# Fitting an antibody to an acidic helix of BUD31

A helix studded with carboxylates is a demanding binding site: an antibody must cover its nonpolar patches without stripping water from charges it cannot pair. Human protein BUD31 homolog presents such a surface to the antibody Fv examined here. Every structure and every effect on binding described below is computed rather than measured.

Target sequence: MPKVKRSRKAPPDGWELIEPTLDELDQKMREAETEPHEGKRKVESLWPIFRIHHQKTRYIFDLFYKRKAISRELYEYCIKEGYADKNLIAKWKKQGYENLCCLRCIQTRDTNFGTNCICRVPKSKLEVGRIIECTHCGCRGCSG

Starting design: VH: QVQLQESGPGLVKPSQTLSLTCSFSGFSSSSRVPSIGWIRQPSGKGLEWLAYITRRGHAYYNPSLKSRLTISKDTSKNQVSLKITSVTAADTAVYFCARWFSMVFTYWGQGTLVTVSS VL: DIQMTQSTSSLSASVGDRVTITCRASQRTGDVLAWYQQKPGKAVKLLIYYANTLKSGVPSRFSGSGSGTDYTLTISSLQQEDFATYFCQQSFRGRPTFGQGTKLEIK

In silico complex, binder last:
């Protein structure tokens, strides 16, 4: 059975330009959520979920704030419909957080010593040759 | 590796319907059905976007041609089709299919020439 | 719609030359602008997106610059395989539109 489209109102102008990208990323997210974790560490199974969430939010953030390529109405529609995370965007606007990979990396209650994730440590403060790995997305660092 | 290939009739008579097919493969295992668009290029002229269709089947058309265009997809065959009705000599062009992603056409086919002539 | 103009339809150059190709928009594009390379009978190739971001796998001799309405594709040291037609494309706040193309020919 085809899925019934449930829209209260037509999307704002410009939706046709960005819908293909957002829709493909949503499908990748659903596939990552249901993919078997065979042969992977438990944390690695979550990496695609955090990466795709970041990708969707960065796409909308850059288009609105950096490029001015979408209207405020379309931006707010994307926030309301869950295509972009307003809280992550708010952090990206703060000095030092411009490249933050996810909000969980700065939630100290979820870490052993009440500290940020190791991916927040600037490269200049790491021992030479030390390899770091973000627990949530697998990145090698996201500090500004 | 990503591949797109157009197929079409080569020659179409005026007033008939032009049918084109884009076959695609090599997209990652997590994204089976890309958003596919059609672009054409008349001889010695620039590129003109015609339409694209999303993963979920939402079709978007160039407004100047919308009344004559239908884009559709066959997910089971990894194909996207374009029909142009009531063709004239002005529809003679090389027709390309391409993936629409992040506001650009990231991968293109080689193009197929369609000539409208009696 | 935003009209894209490539004022030079054909440009002659020799291997090793530094080549610039220009593209002008009828209004601001927010730097949502791409450059493509087209050779006869071959798939069109994306070179640069967002005005200055090089696509993975594209040689570093290609670069993009510009902002507002005026954009430039630069090939720093022209190679034999670079003789082709080059198009700009915008997708700022409307349907995608393309420049007419600039054909780069052997001198």
């Amino acid at each position: 059975m085809p899925k019934v489209k449930r829209s209260r109102k037509a999307p704002p102008d410009g939706w046709e330009l960005i819908e293909p990208t957002l829709d493909e990323l949503d499908q990748k997210m659903r596939e990552a959520e249901t993919e078997p974790h065979e042969g992977k560490r438990k944390v690695e199974s979550l990496w695609p979920i955090f990466r795709i969430h970041h990708q969707k939010t960065r796409y909308i953030f850059d288009l609105f704030y950096k490029r001015k390529a979408i209207s405020r109405e379309l931006y707010e529609y994307c926030i309301k419909e869950g295509y972009a995370d307003k809280n992550l965007i708010a952090k990206w606007k703060k000095q030092g957080y411009e490249n933050l990979c996810c909000l969980r990396c700065i939630q100290t209650r979820d870490t052993n010593f009440g500290t940020n994730c190791i991916c927040r440590v600037p490269k200049s403060k790491l021992e030479v040759g030390r390899i770091i790995e973000c627990t949530h997305c697998g990145c090698r660092g996201c500090s500004g | 590796q990503v591949q797109l290939q157009e197929s079409g009739p080569g020659l179409v008579k005026p007033s008939q319907t032009l049918s084109l097919t884009c076959s695609f493969s090599g997209f990652s295992s997590s994204s089976r059905v890309p958003s596919i668009g059609w672009i054409r290029q008349p001889s010695g002229k620039g590129l003109e976007w015609l339409a694209y269709i999303t993963r979920r089947g939402h079709a978007y058309y160039n407004p100047s041609l919308k009344s004559r265009l239908t884009i559709s997809k066959d997910t089971s065959k990894n194909q996207v089709s374009l029909k142009i009705t009531s063709v004239t000599a002005a529809d003679t062009a090389v027709y390309f299919c391409a993936r629409w992603f992040s506001m650009v056409f990231t991968y293109w086919g080689q193009g197929t020439l369609v000539t409208v002539s009696s | 719609d935003i009209q894209m103009t490539q004022s030079t339809s054909s440009l002659s150059a020799s291997v090793g030359d530094r080549v610039t190709i220009t593209c002008r928009a009828s209004q601001r594009t927010g730097d949502v602008l791409a450059w493509y390379q087209q050779k006869p009978g071959k798939a069109v190739k994306l070179l640069i997106y967002y005005a200055n971001t090089l696509k993975s796998g594209v040689p570093s001799r290609f670069s993009g610059s510009g902002s507002g309405t005026d954009y430039t594709l630069t090939i720093s040291s022209l190679q034999q395989e670079d003789f082709a037609t080059y198009f700009c494309q915008q997708s700022f706040r409307g349907r995608p539109t393309f420049g007419q193309g600039t054909k780069l020919e052997i001198k």

Numbering runs sequentially along each chain, following no antibody scheme. Antibody residues are marked heavy or light, and all others belong to the target. Initially, the heavy chain follows the helical stretch from E16 to E31, while the light chain meets R67, K68 and A69. Each trial mutates the best design so far, the incumbent, and is compared with it.

## The light chain at R67

In trial 1, light V32L increases predicted affinity and is carried forward. The valine rests against R67, whereas the longer leucine also reaches L63, plausibly covering more nonpolar surface. The backbone of light G30 gains a hydrogen bond to R67, and heavy M103 trades L63 for Y59.

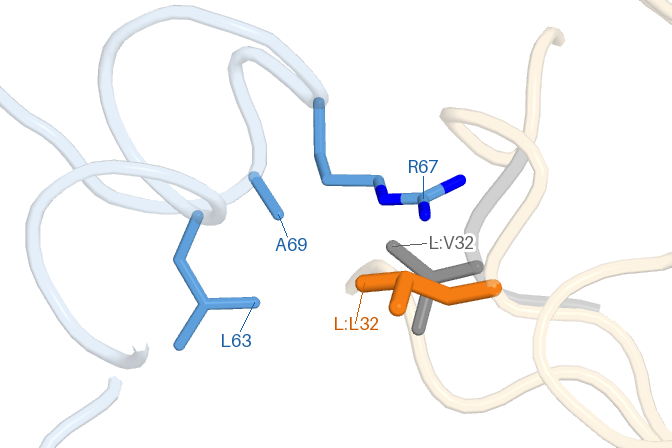
Light V32L beside L63, R67 and A69, with the old side chain gray, the new one orange and target residues blue. These views use one predicted model apiece and draw its polar contacts as dashes; only those that persist from model to model count as bonds in the text.

## Around E19 and D23

Trial 2, heavy H58N, leaves computed binding about level. Asparagine, like histidine, touches E19 and hydrogen-bonds to it, so either donor seems adequate. As in any tie, the incumbent stays.

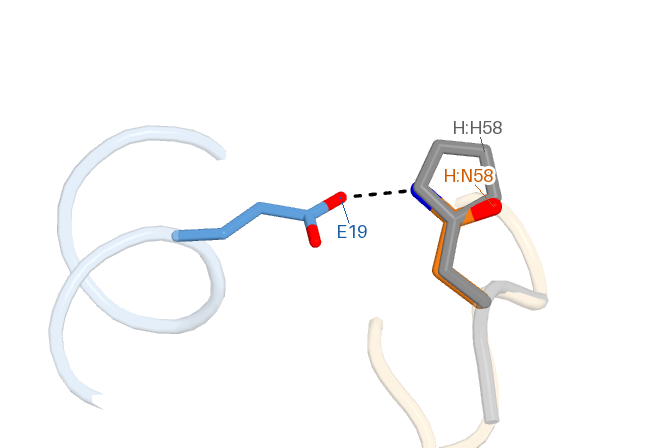
Heavy H58N beside target E19.

Trial 3 combines heavy R55L, light G30A and light D31E, and ranks lower. The leucine lies against D23, E24 and Q27 but lacks arginine's hydrogen bond to Q27, and heavy R56 loses its salt bridge to D23. Light A30 exchanges the backbone bond to R67 for contact with A69, and light L32 also leaves R67. Either acid at light 31 only grazes R67. No single mutation can be blamed, and all are discarded.

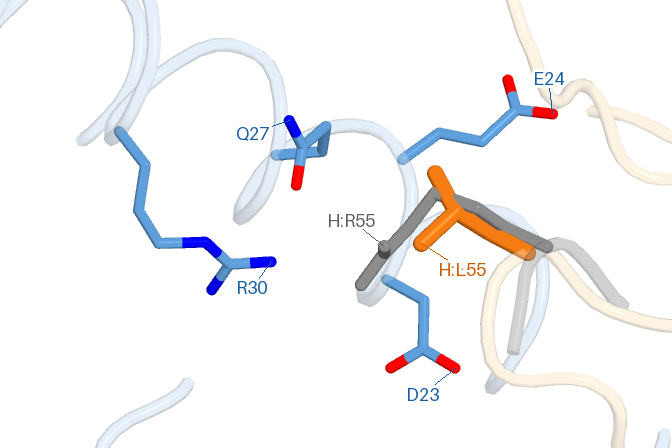
Heavy R55L among target D23, E24, Q27 and R30.

With heavy S35T, heavy R56K and light G30A in trial 4, computed binding goes down. Threonine meets P20 more closely than serine, and lysine preserves the D23 salt bridge. Light A30 again forfeits the bond to R67, which makes it a suspect, although it is not isolated.

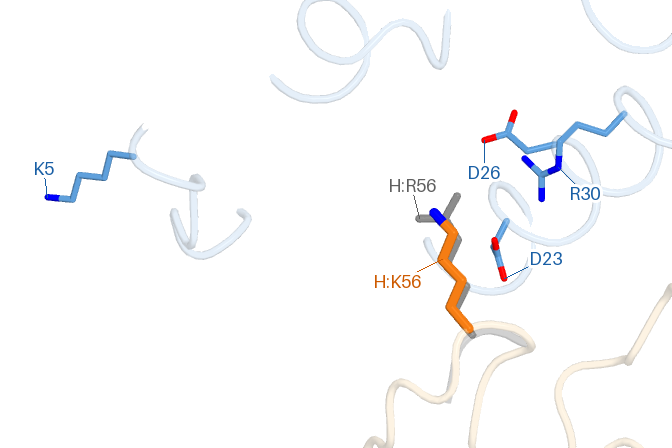
Heavy R56K with target K5, D23, D26 and R30.

Heavy R56K alone, in trial 5, ranks about equal with the incumbent. Here lysine holds D23 through contact and a backbone hydrogen bond, without the salt bridge. This mutation by itself therefore seems insufficient to explain the preceding decline.

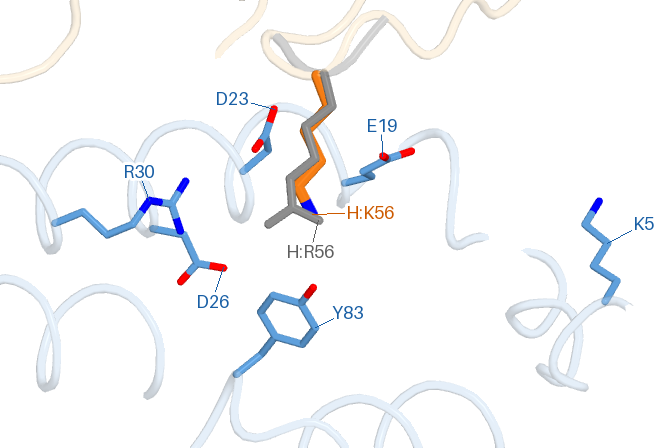
Heavy R56K with target residues including E19, D23 and R30.

## The L17–P20 patch and the helix beyond

Predicted affinity holds steady in trial 6, heavy W100F. Phenylalanine stays on P20 but gives up tryptophan's contact with L17 and its hydrogen bond to that residue's backbone. The indole appears dispensable, though new bonds from heavy S29 and heavy S30 to E31 may compensate.

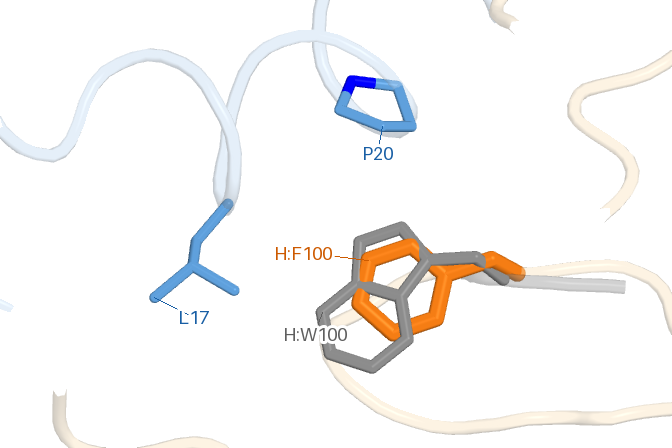
Heavy W100F against target L17 and P20.

Trial 7 introduces heavy S29Y, with little effect on rank. Serine hardly reaches E31, while tyrosine lies against K28 and E31 and hydrogen-bonds to K28. These added contacts bring no evident return.

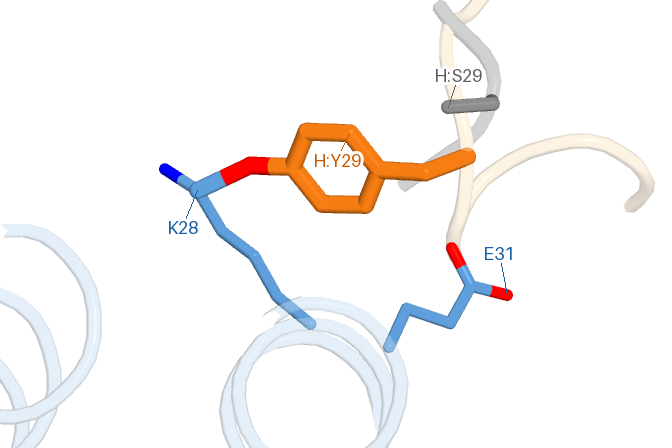
Heavy S29Y near target K28 and E31.

In trial 8, heavy S31K, heavy R56N and heavy Y60H make the design less likely to bind, by the model. Lysine abandons serine's hydrogen bond to E24 for contacts with Q27 and E31. Asparagine replaces the D23 salt bridge with hydrogen bonding, and histidine still bonds to E19 but no longer lies against it. Heavy W100 also loses its packing with L17. A looser fit along the helix may be responsible, but the mutations' effects cannot be separated.

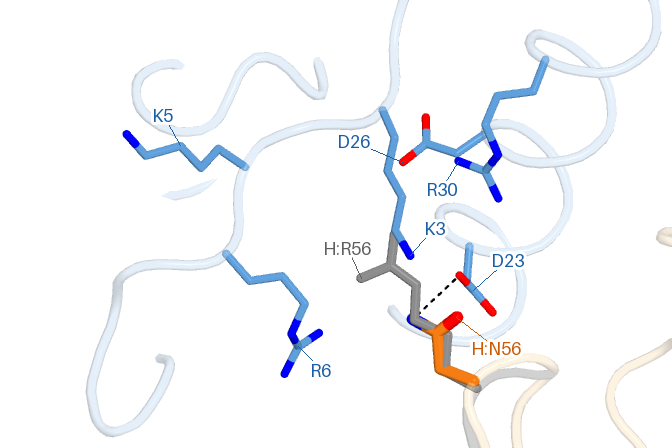
Heavy R56N with target residues including D23, D26 and R30.

## Heavy CDR3 at Y59

Trial 9, heavy M103N, ranks slightly higher and becomes the incumbent. Methionine's contacts with L17, I18 and Y59 give way to a hydrogen bond between asparagine and Y59. Tyrosine offers a hydroxyl as well as a ring, so a small polar partner may suit this spot a little better than a flexible nonpolar one.

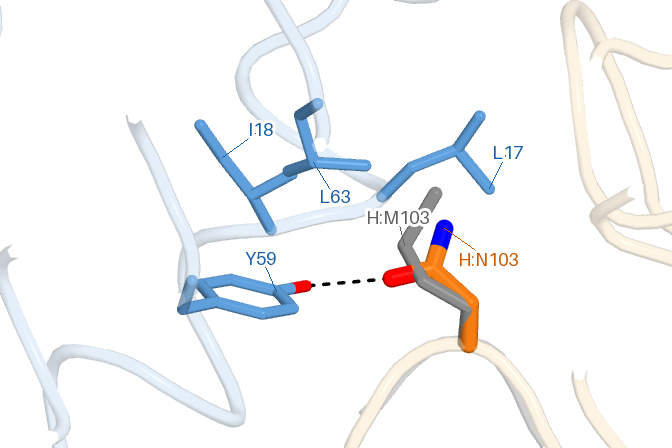
Heavy M103N among target L17, I18, Y59 and L63.

## The polar flanks

Heavy S29Y returns in trial 10, and computed binding again scarcely moves. Where serine has no stable contact, tyrosine touches E31 and E35 and bonds to the E31 backbone. Extending this edge seems to add little in either background.

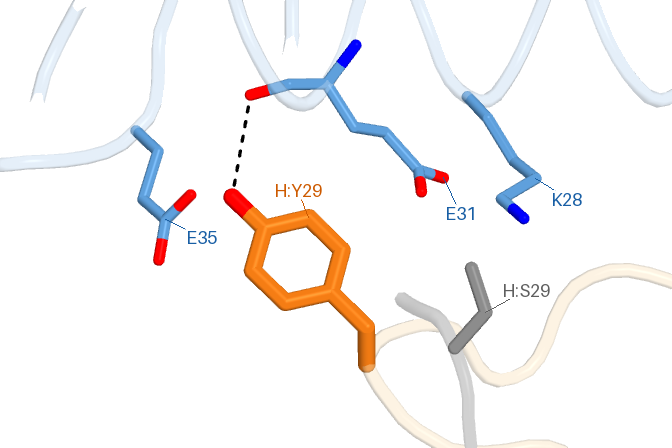
Heavy S29Y near target K28, E31 and E35.

Light D31E, in trial 11, leaves predicted affinity essentially unchanged. Despite its extra methylene, glutamate only brushes R67, as aspartate does, and forms no salt bridge.

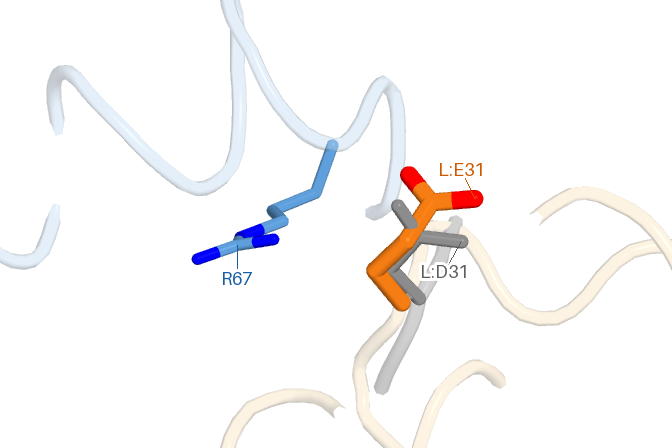
Light D31E beside target R67.

Trial 12 repeats heavy H58N and ties with the incumbent. Both the contact and the hydrogen bond with E19 survive, again suggesting that the two side chains are interchangeable.

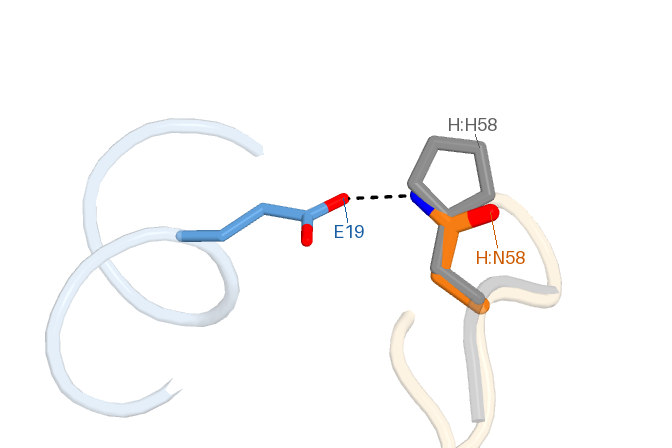
Heavy H58N facing target E19.

In trial 13, heavy S29K, heavy S35T and heavy H58N yield a design about as likely to bind, by the model. Lysine forms a new salt bridge with E35, and asparagine keeps the bond to E19. Threonine stays on P20 but loses the backbone hydrogen bond to E24. Gains and losses may cancel, or each may be small.

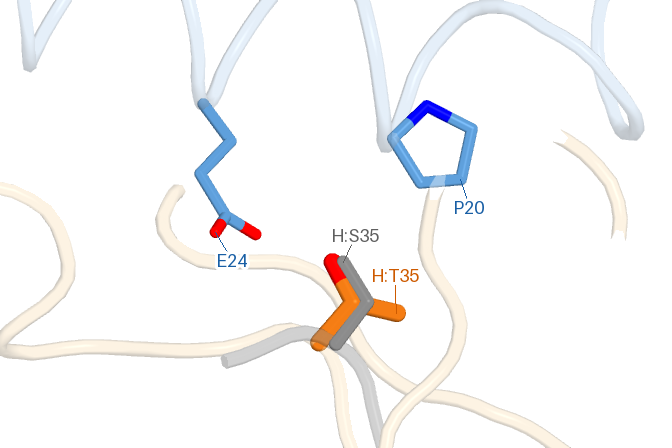
Heavy S35T with target P20 and E24.

Computed binding is also level for heavy R56H in trial 14. Histidine retains arginine's contact and backbone bond with D23 and adds a side-chain hydrogen bond. Together with the lysine result, this suggests that arginine itself is not required.

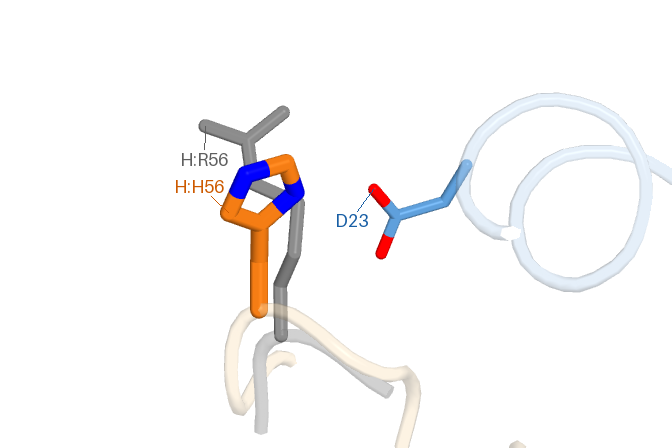
Heavy R56H beside target D23.

## The helix face from L17 to Q27

Trial 15 joins heavy R32A, heavy R55L and heavy W100F; predicted affinity increases slightly, and all three are kept. Heavy A32 touches Q27, where the arginine had no lasting contact. Heavy L55 surrenders the D23 salt bridge and Q27 hydrogen bond, but lies along D23, E24 and Q27 and removes a positive charge near R30. Heavy F100 contacts both L17 and P20 without the indole's hydrogen bond, and heavy T54 gains a bond to E19.

Packing against the aliphatic parts of polar side chains, with less repulsion, may repay the lost bonds. Credit remains shared, however: heavy R55L also appears in a losing combination, and heavy W100F alone is neutral in an earlier background.

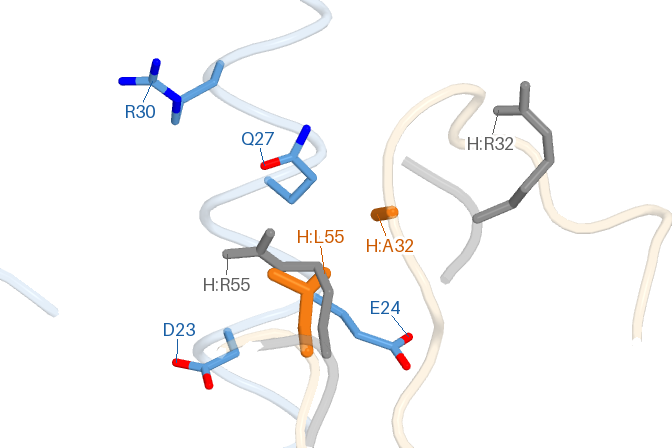
Heavy R55L and heavy R32A with target D23, E24, Q27 and R30.

Trial 16, comprising heavy A59K, heavy S102L and light G30A, ranks about the same and is not adopted. The lysine's backbone bonds to that of M1, and leucine adds contact with Y59 while keeping the backbone bond to T21. Light A30 once more trades R67 for A69, and light L32 loses R67 too, possibly offsetting those additions.

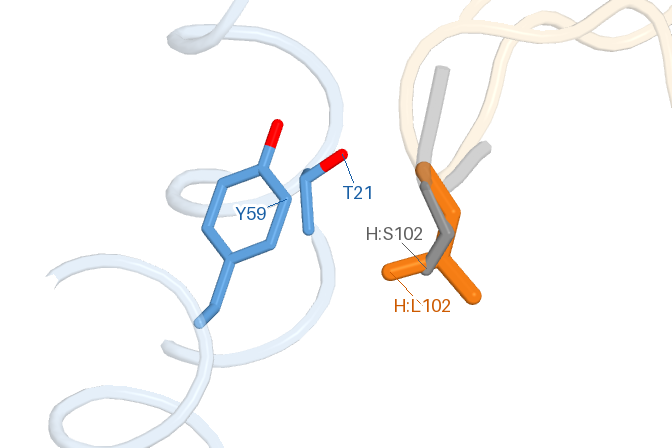
Heavy S102L with target T21 and Y59.

## The interface as a whole

The best design is that of trial 15, carrying light V32L, heavy M103N, heavy R32A, heavy R55L and heavy W100F. It ranks far higher than the start, and its interface is predicted with confidence.

Final design: VH: QVQLQESGPGLVKPSQTLSLTCSFSGFSSSSAVPSIGWIRQPSGKGLEWLAYITLRGHAYYNPSLKSRLTISKDTSKNQVSLKITSVTAADTAVYFCARFFSNVFTYWGQGTLVTVSS VL: DIQMTQSTSSLSASVGDRVTITCRASQRTGDLLAWYQQKPGKAVKLLIYYANTLKSGVPSRFSGSGSGTDYTLTISSLQQEDFATYFCQQSFRGRPTFGQGTKLEIK

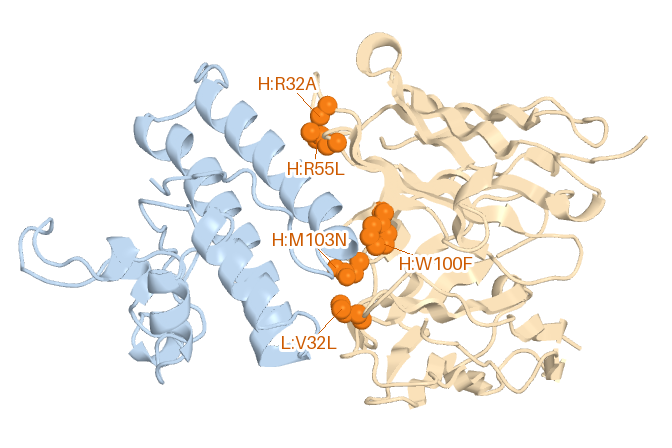
The final complex, with the target pale blue, the antibody pale orange and side chains that differ from the start as orange spheres.

The predictions favor nonpolar contacts bordered by polar partners. Leucine at light 32, spanning L63 and R67, has the clearest individual support, followed by asparagine at heavy 103 facing Y59. The preferred design places aromatic rings at heavy 100 and 101 over L17, P20, T21 and L25. It meets E19 with hydrogen-bond donors at heavy 54, 58 and 60, D23 with a basic or hydrogen-bonding residue at heavy 56, and E24 with heavy R99, although several of these positions are never varied. Alanine at heavy 32 and leucine at heavy 55, both against Q27, are supported only as part of a combination.

The predictions also lean toward keeping glycine at light 30, since every variant with alanine there loses the backbone bond to R67 and none ranks higher. They disfavor combining heavy S31K, heavy R56N and heavy Y60H, and offer no reward for lengthening light D31 or reaching from heavy 29 toward E31 and E35.